# Tuning a nanobody against a STAS domain protein

The target, a STAS domain-containing protein from Actinoallomurus: MEELTLTHRRLPGTTVVAVGGELDAATARGLEAFLSEVLHEGDDLVFDLTALTFMDTSGLGVILAAGERTRRLGGRPCLAGLRGGPARVVALTGIASAVPVYDTVDDALVTATGAAAGAMAY

The starting nanobody: QVQLQESGGGLVQAGGSLRLSCAASGSSIRNYVLGWYRQAPGKQRELVAVILDKYTIYADSVKGRFTISRDNAKNTVYLQMDSLRPEDTAVYYCNALDLSGDIEEYWGQGTQVTVSS

Structure prediction before any mutation:
Amino acid sequence: MEELTLTHRRLPGTTVVAVGGELDAATARGLEAFLSEVLHEGDDLVFDLTALTFMDTSGLGVILAAGERTRRLGGRPCLAGLRGGPARVVALTGIASAVPVYDTVDDALVTATGAAAGAMAY
Amino acid sequence: QVQLQESGGGLVQAGGSLRLSCAASGSSIRNYVLGWYRQAPGKQRELVAVILDKYTIYADSVKGRFTISRDNAKNTVYLQMDSLRPEDTAVYYCNALDLSGDIEEYWGQGTQVTVSS
Repeated sequence: MEELTLTHRRLPGTTVVAVGGELDAATARGLEAFLSEVLHEGDDLVFDLTALTFMDTSGLGVILAAGERTRRLGGRPCLAGLRGGPARVVALTGIASAVPVYDTVDDALVTATGAAAGAMAY
Repeated sequence: QVQLQESGGGLVQAGGSLRLSCAASGSSIRNYVLGWYRQAPGKQRELVAVILDKYTIYADSVKGRFTISRDNAKNTVYLQMDSLRPEDTAVYYCNALDLSGDIEEYWGQGTQVTVSS
């Protein structure tokens, strides 16, 4: 059984959710439950996937559902820091056309949020 | 291991409709990410639509006009193409991705869609 590590931090108008380890059928419900606890209506959502090592269709489903919910509630979802197998999954499935993808969390924060320039002044 | 066979292509006038089918054999499509891609002469193959569980993704150029769907009982994926334009002319390919371990891609041989003005 592969572990999933989940953390978050909230910035003005944005929640960053870090997902590490393996995101699959065994772990996807854990992510879903975590998201329901930490997401705020109207916030943008940045998935920090820097530490993600594996992702299958179950994991993709939770990410897409979170993105859909974020948009419905007035925010913008995005993915950041993909590498290895998960990066290839995103490339092959065309998800970038539905959910913006950035090389790094910093890039996502600068580009994706309306407050990104102000945040970088810190 | 899955084999994919497209059908339903043909010649259609602009504004018309076609429905493409992709019949799978050898394995159930239930656990695959399924998609349609197209390649016009002299161009690179491009994504048209992907279906993953209940979620669908479309290229901007076809959004609102094309609909991907699947029927797990018939082991078949479909592309409903409405409001066709001459620029939709291409060979359309069915694709299946197995993501449960190492990534495995499966492709059909393609079906020609020609849209006349």

The site is mostly helical, combining hydrophobic target residues such as L60, L64, V89, L92 and I95 with charged E68 and R88. The nanobody meets it mainly through CDR2 and CDR3. Numbering is sequential along each chain rather than by an antibody scheme, and residues are the nanobody's unless marked as the target's.

All structures and binding outcomes here are computed, not measured. Each design alters the best one so far, called the working design, and is compared with it.

## 1. D53L/K54R

In CDR2, neither D53 nor K54 has a steady target contact. Is predicted binding weaker or stronger with D53L/K54R?

Result: Stronger, and this becomes the working design. L53 packs against target T57, and R54 forms a salt bridge with target E68. Either new contact could explain the gain.

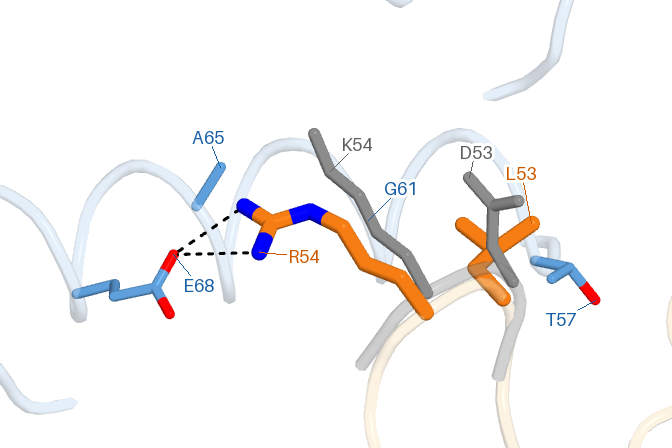
D53L/K54R beside target T57, G61, A65 and E68, with old side chains gray, new ones orange and target residues blue. These views use one predicted model apiece and draw its polar contacts as dashes; the text goes by what most predictions agree on, which may be fewer bonds.

## 2. Y55L

Y55 in CDR2 rests on target L64 and A65 and hydrogen-bonds to the latter's backbone. Is the Y55L variant predicted to bind worse?

Result: Yes, worse. Leucine keeps only target L64, while I57 loses target G94 and E105 loses its salt bridge to target R88. The smaller side chain may cover this helix less well.

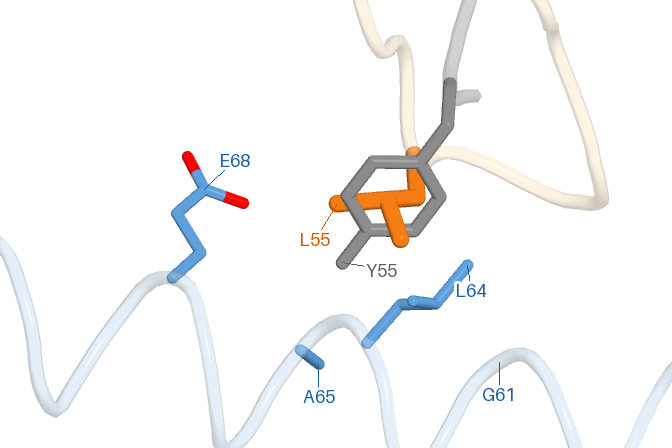
Y55L beside target G61, L64, A65 and E68.

## 3. L53V/I57L

L53 touches target T57, and I57, also in CDR2, touches target G94 and I95. Does L53V/I57L improve predicted binding?

Result: No, it falls. V53 has no steady contact, perhaps being too short, and L57 trades target G94 for A98. Both salt bridges and the Y55 hydrogen bond disappear too.

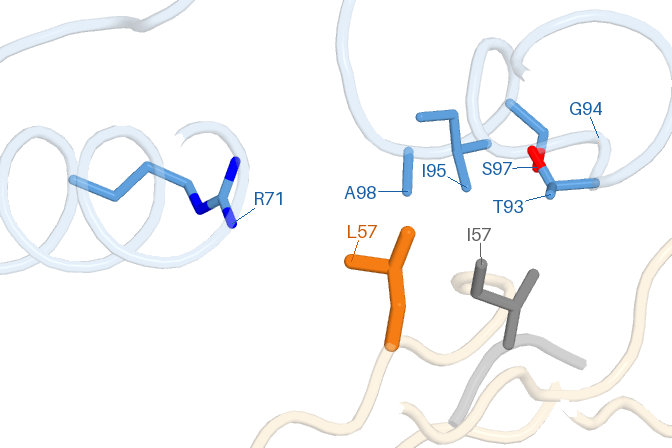
I57L beside target T93, G94, I95 and A98.

## 4. L53F/I103L

L53 meets target T57, while I103 in CDR3 lies against target R88, V89 and L92. Were the binder to carry L53F/I103L, how would it fare?

Result: Likely far worse. F53 adds target G61, but L103 loses target L92 and the E105 salt bridge breaks. Either new shape could be unsettling the fit.

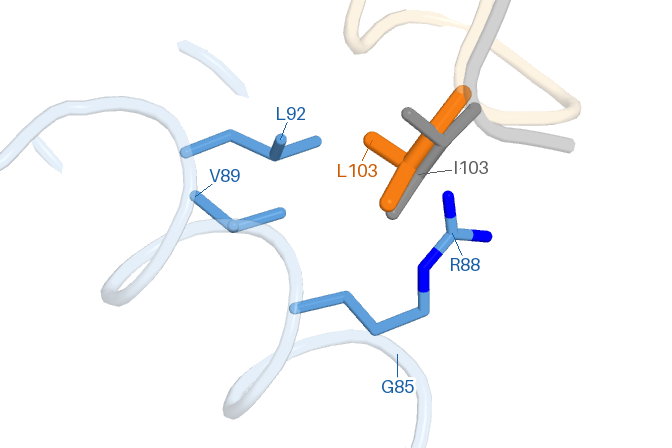
I103L beside target G85, R88, V89 and L92.

## 5. G101N/I103A

In CDR3, G101 grazes target F54 and I103 covers target R88, V89 and L92. Is modelled binding weaker or stronger with G101N/I103A?

Result: Weaker. N101 makes no steady contact. A103 and D102 form backbone hydrogen bonds to target R88, which probably cannot replace the isoleucine's hydrophobic packing.

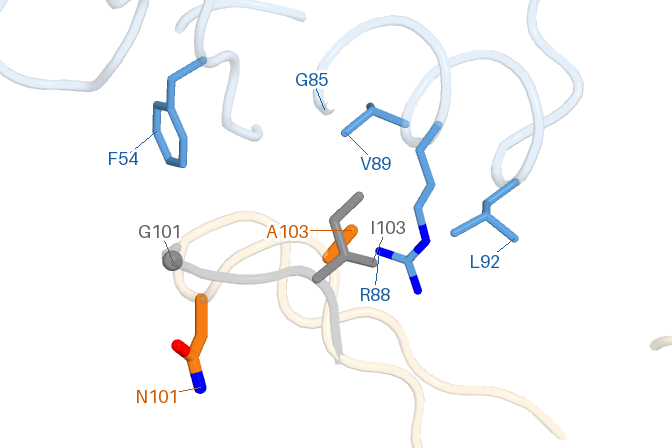
G101N/I103A beside target F54, R88, V89 and L92.

## 6. L53I

L53 sits against target T57. Is the L53I variant expected to bind worse?

Result: Yes, worse. I53 still meets target T57, but the Y55 hydrogen bond, the I57 contact with target G94 and the E105 salt bridge all go. Branching next to the backbone, as valine also does, may shift the loop.

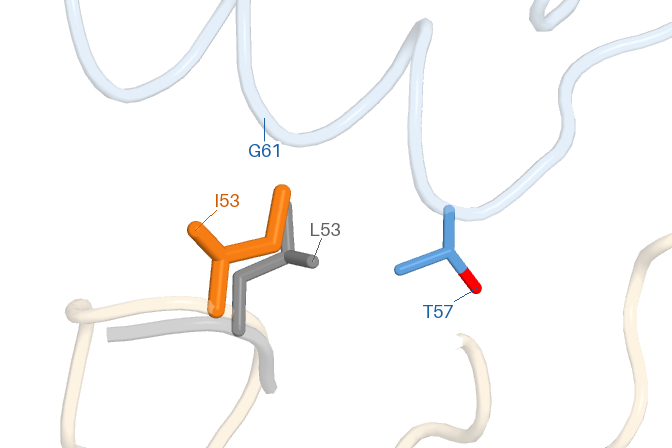
L53I beside target T57 and G61.

## 7. Y55F

Y55 lies on target L64 and A65, with a hydrogen bond to the latter's backbone. Does Y55F improve predicted binding?

Result: Yes, it rises, and the change is carried forward. F55 gives up the hydrogen bond but touches target G61 as well as L64 and A65. Glycine and alanine leave a flat, nonpolar stretch of helix, which plausibly suits a ring without a hydroxyl.

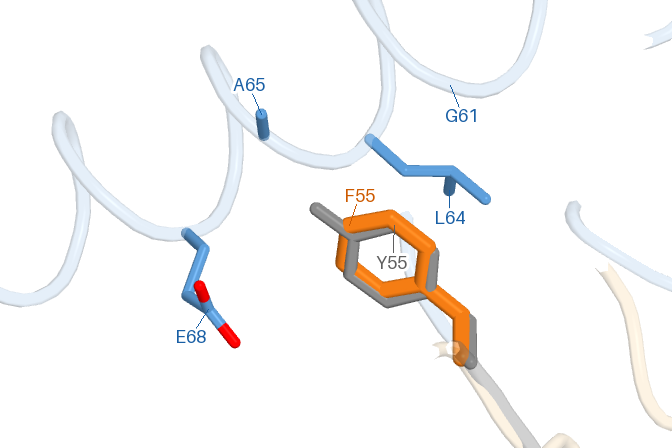
Y55F beside target G61, L64, A65 and E68.

## 8. L99G

L99 in CDR3 packs against target D56 and V89. How would a binder carrying L99G fare?

Result: Likely far worse. Glycine only brushes target D56 and T57, and both the L53 contact and the E105 salt bridge vanish. Removing the side chain probably leaves a hydrophobic gap and loosens the loop.

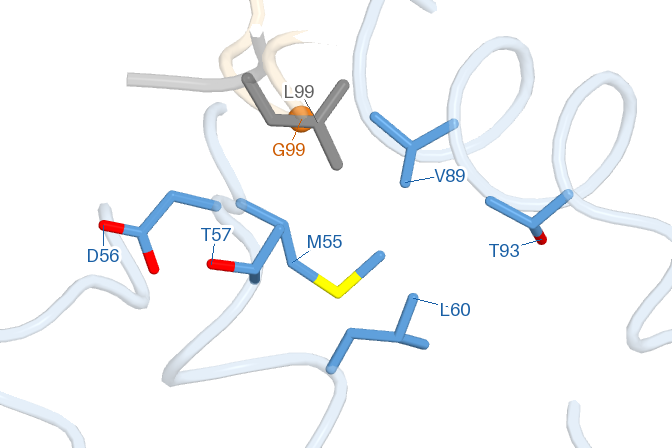
L99G beside target D56, T57, L60 and V89.

## 9. F55Y/I57V

F55 covers target G61, L64 and A65, and I57 meets target G94 and I95. Is predicted binding weaker or stronger with F55Y/I57V?

Result: Weaker. Tyrosine regains its hydrogen bond but packs only against target L64, while V57 keeps both contacts. This fits the earlier preference for phenylalanine, though valine may contribute.

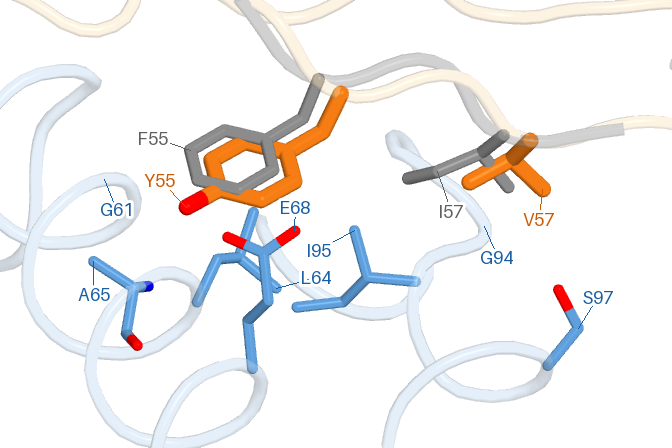
F55Y/I57V beside target G61, L64, A65, G94 and I95.

## 10. L99R

L99 contacts both acidic target D56 and hydrophobic target V89. Is the L99R variant predicted to bind worse?

Result: Yes, far worse. Arginine only skims target D56, T57 and S58, forming no salt bridge. Like glycine, it loses target V89, suggesting that hydrophobic packing matters more here than the nearby charge.

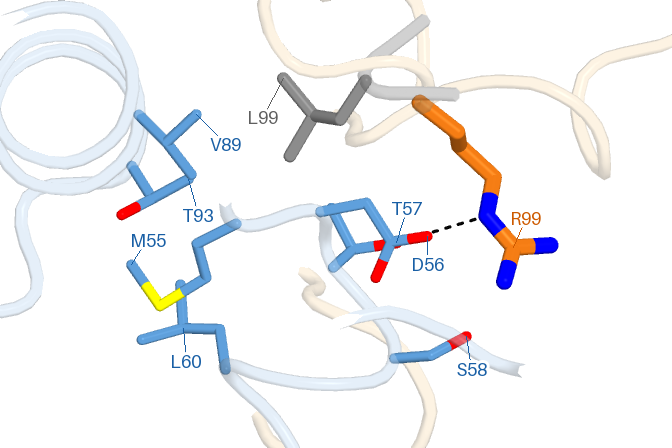
L99R beside target D56, T57, S58 and V89.

## 11. F55M/Y58S

F55 lies across target G61, L64 and A65, while Y58 in CDR2 grazes target S97. Does F55M/Y58S improve modelled binding?

Result: No, it drops. M55 trades target G61 for E68, S58 has no steady contact, and both salt bridges are lost. Flexible methionine may seat the loop less firmly, though serine's share is unknown.

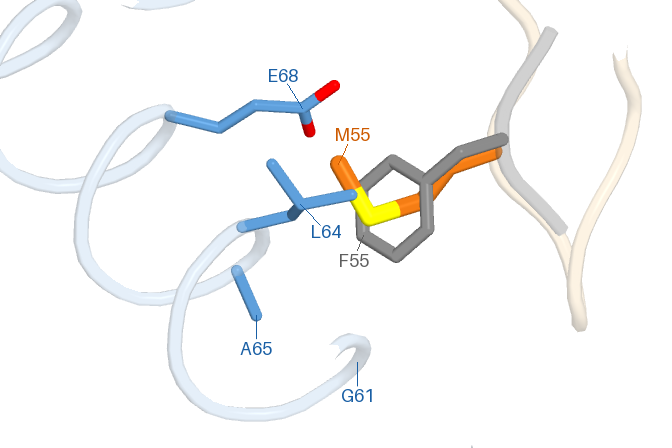
F55M beside target G61, L64, A65 and E68.

## 12. V50L/F55L

V50 in CDR2 just reaches target T93, and F55 covers target G61, L64 and A65. How would a binder with V50L/F55L fare?

Result: Likely on par, so the working design stays. L50 brushes target T93 and I95, and L55 loses target G61. The R54 salt bridge and I57 packing go, but framework Y37 gains packing and a backbone hydrogen bond with target T93. That may offset the losses, since leucine at 55 alone was unfavorable in design 2.

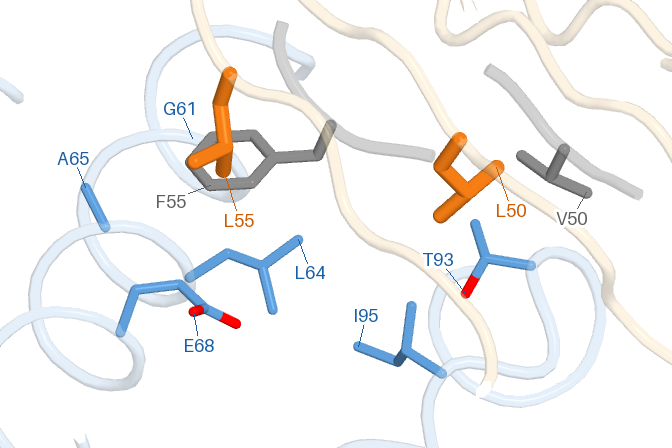
V50L/F55L beside target G61, L64, A65, T93 and I95.

## 13. L52I/S100G

L52 in CDR2 touches target T57, L60 and T93, while S100 in CDR3 grazes target F54. Is predicted binding weaker or stronger with L52I/S100G?

Result: Stronger, and both changes join the working design. I52 now sits against target L60 and L64, while G100 still only grazes target F54. More hydrophobic partners for position 52 could explain this, as could glycine's backbone freedom.

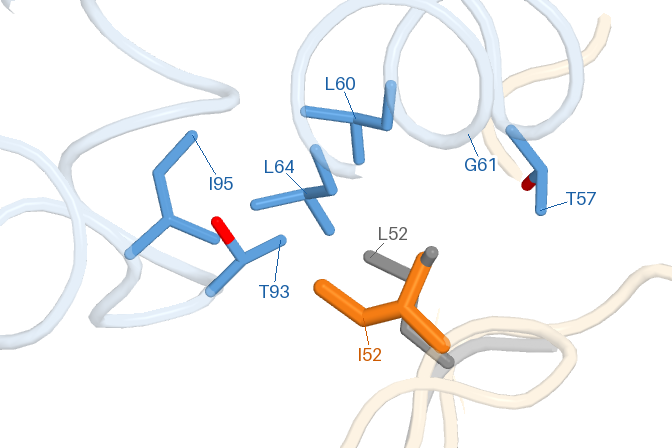
L52I beside target T57, L60, L64 and T93.

## 14. Y58F

Y58 now has no steady target contact. Is the Y58F variant expected to bind worse?

Result: No, it is about equivalent, and the working design keeps tyrosine. F58 makes no steady contact either, so the hydroxyl appears to matter little.

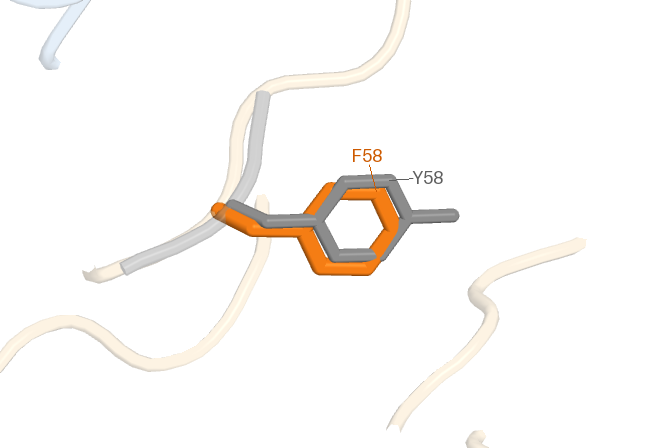
Y58F, with no target residue close enough to be drawn.

## 15. I52V/I103L

I52 meets target L60 and L64, and I103 meets target R88 and V89. Does I52V/I103L improve predicted binding?

Result: No, it is far worse. Both positions keep their partners, and L103 adds target L92. However, E105 loses its salt bridge and packing, and N31 in CDR1 loses a backbone hydrogen bond to target T57. Small shape differences may disturb the wider interface.

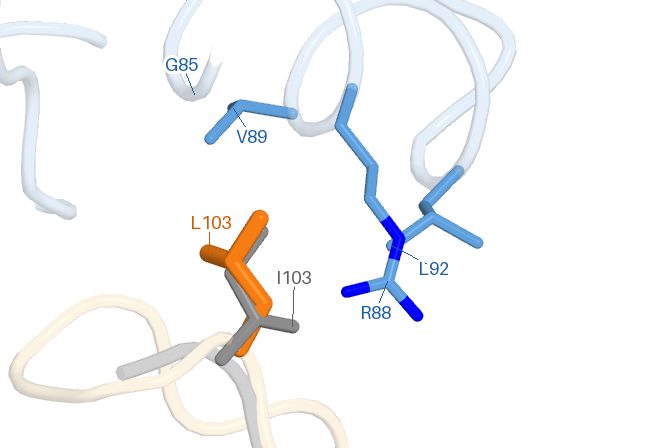
I103L beside target G85, R88, V89 and L92.

## 16. G100H/I103L

G100 lightly touches target F54, and I103 rests on target R88 and V89. Were the binder to carry G100H/I103L, how would it fare?

Result: Likely worse. H100 packs against target D56 and L103 adds target L92, so the contacts do not explain the decline. I103L recurs in weaker predictions, but always alongside another change.

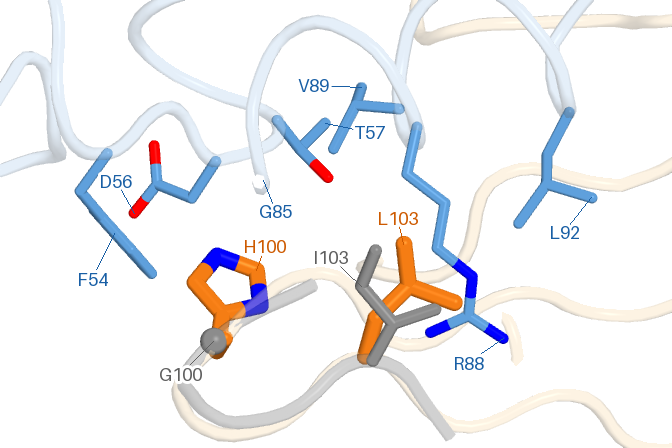
G100H/I103L beside target F54, D56, R88, V89 and L92.

## 17. I52N/E105Y

I52 lies against target L60 and L64, while E105 in CDR3 pairs with target R88 and touches target L92. Is predicted binding weaker or stronger with I52N/E105Y?

Result: Far weaker. The complex cannot be modelled reliably, so new contacts are unknown. Placing a polar amide against leucines and removing the acid opposite an arginine could each be costly.

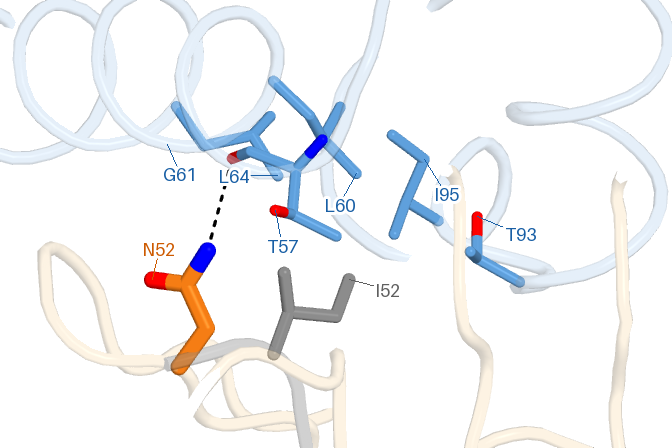
I52N beside target T57, L60, L64 and I95.

## What this target wants

The best overall is design 13, carrying L52I/D53L/K54R/Y55F/S100G. Its interface is confidently modelled, and it is predicted to bind far better than the start.

Its sequence: QVQLQESGGGLVQAGGSLRLSCAASGSSIRNYVLGWYRQAPGKQRELVAVIILRFTIYADSVKGRFTISRDNAKNTVYLQMDSLRPEDTAVYYCNALDLGGDIEEYWGQGTQVTVSS

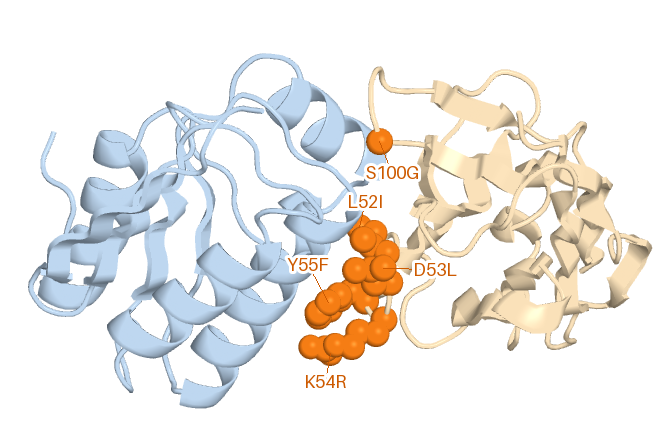
The final complex, with the target pale blue, the binder pale orange and side chains that differ from the start as orange spheres.

In CDR2, the predictions favor closely fitted hydrophobic side chains: I52 against target L60 and L64, L53 against target T57, F55 across target G61, L64 and A65, and I57 against target G94 and I95. In CDR3, they favor L99 and I103 around target V89, with glycine at 100 as part of a successful pair.

Salt bridges from R54 to target E68 and from E105 to target R88 accompany this packing, though neither is tested alone. N31, V33, Y37 and L97 add contacts but are never varied.

The predictions argue most clearly against glycine or arginine at 99, isoleucine at 53 and tyrosine at 55. Paired changes also suggest avoiding smaller or polar residues at 52 and leucine or alanine at 103. On this surface, even a swap between leucine and isoleucine can alter predicted binding.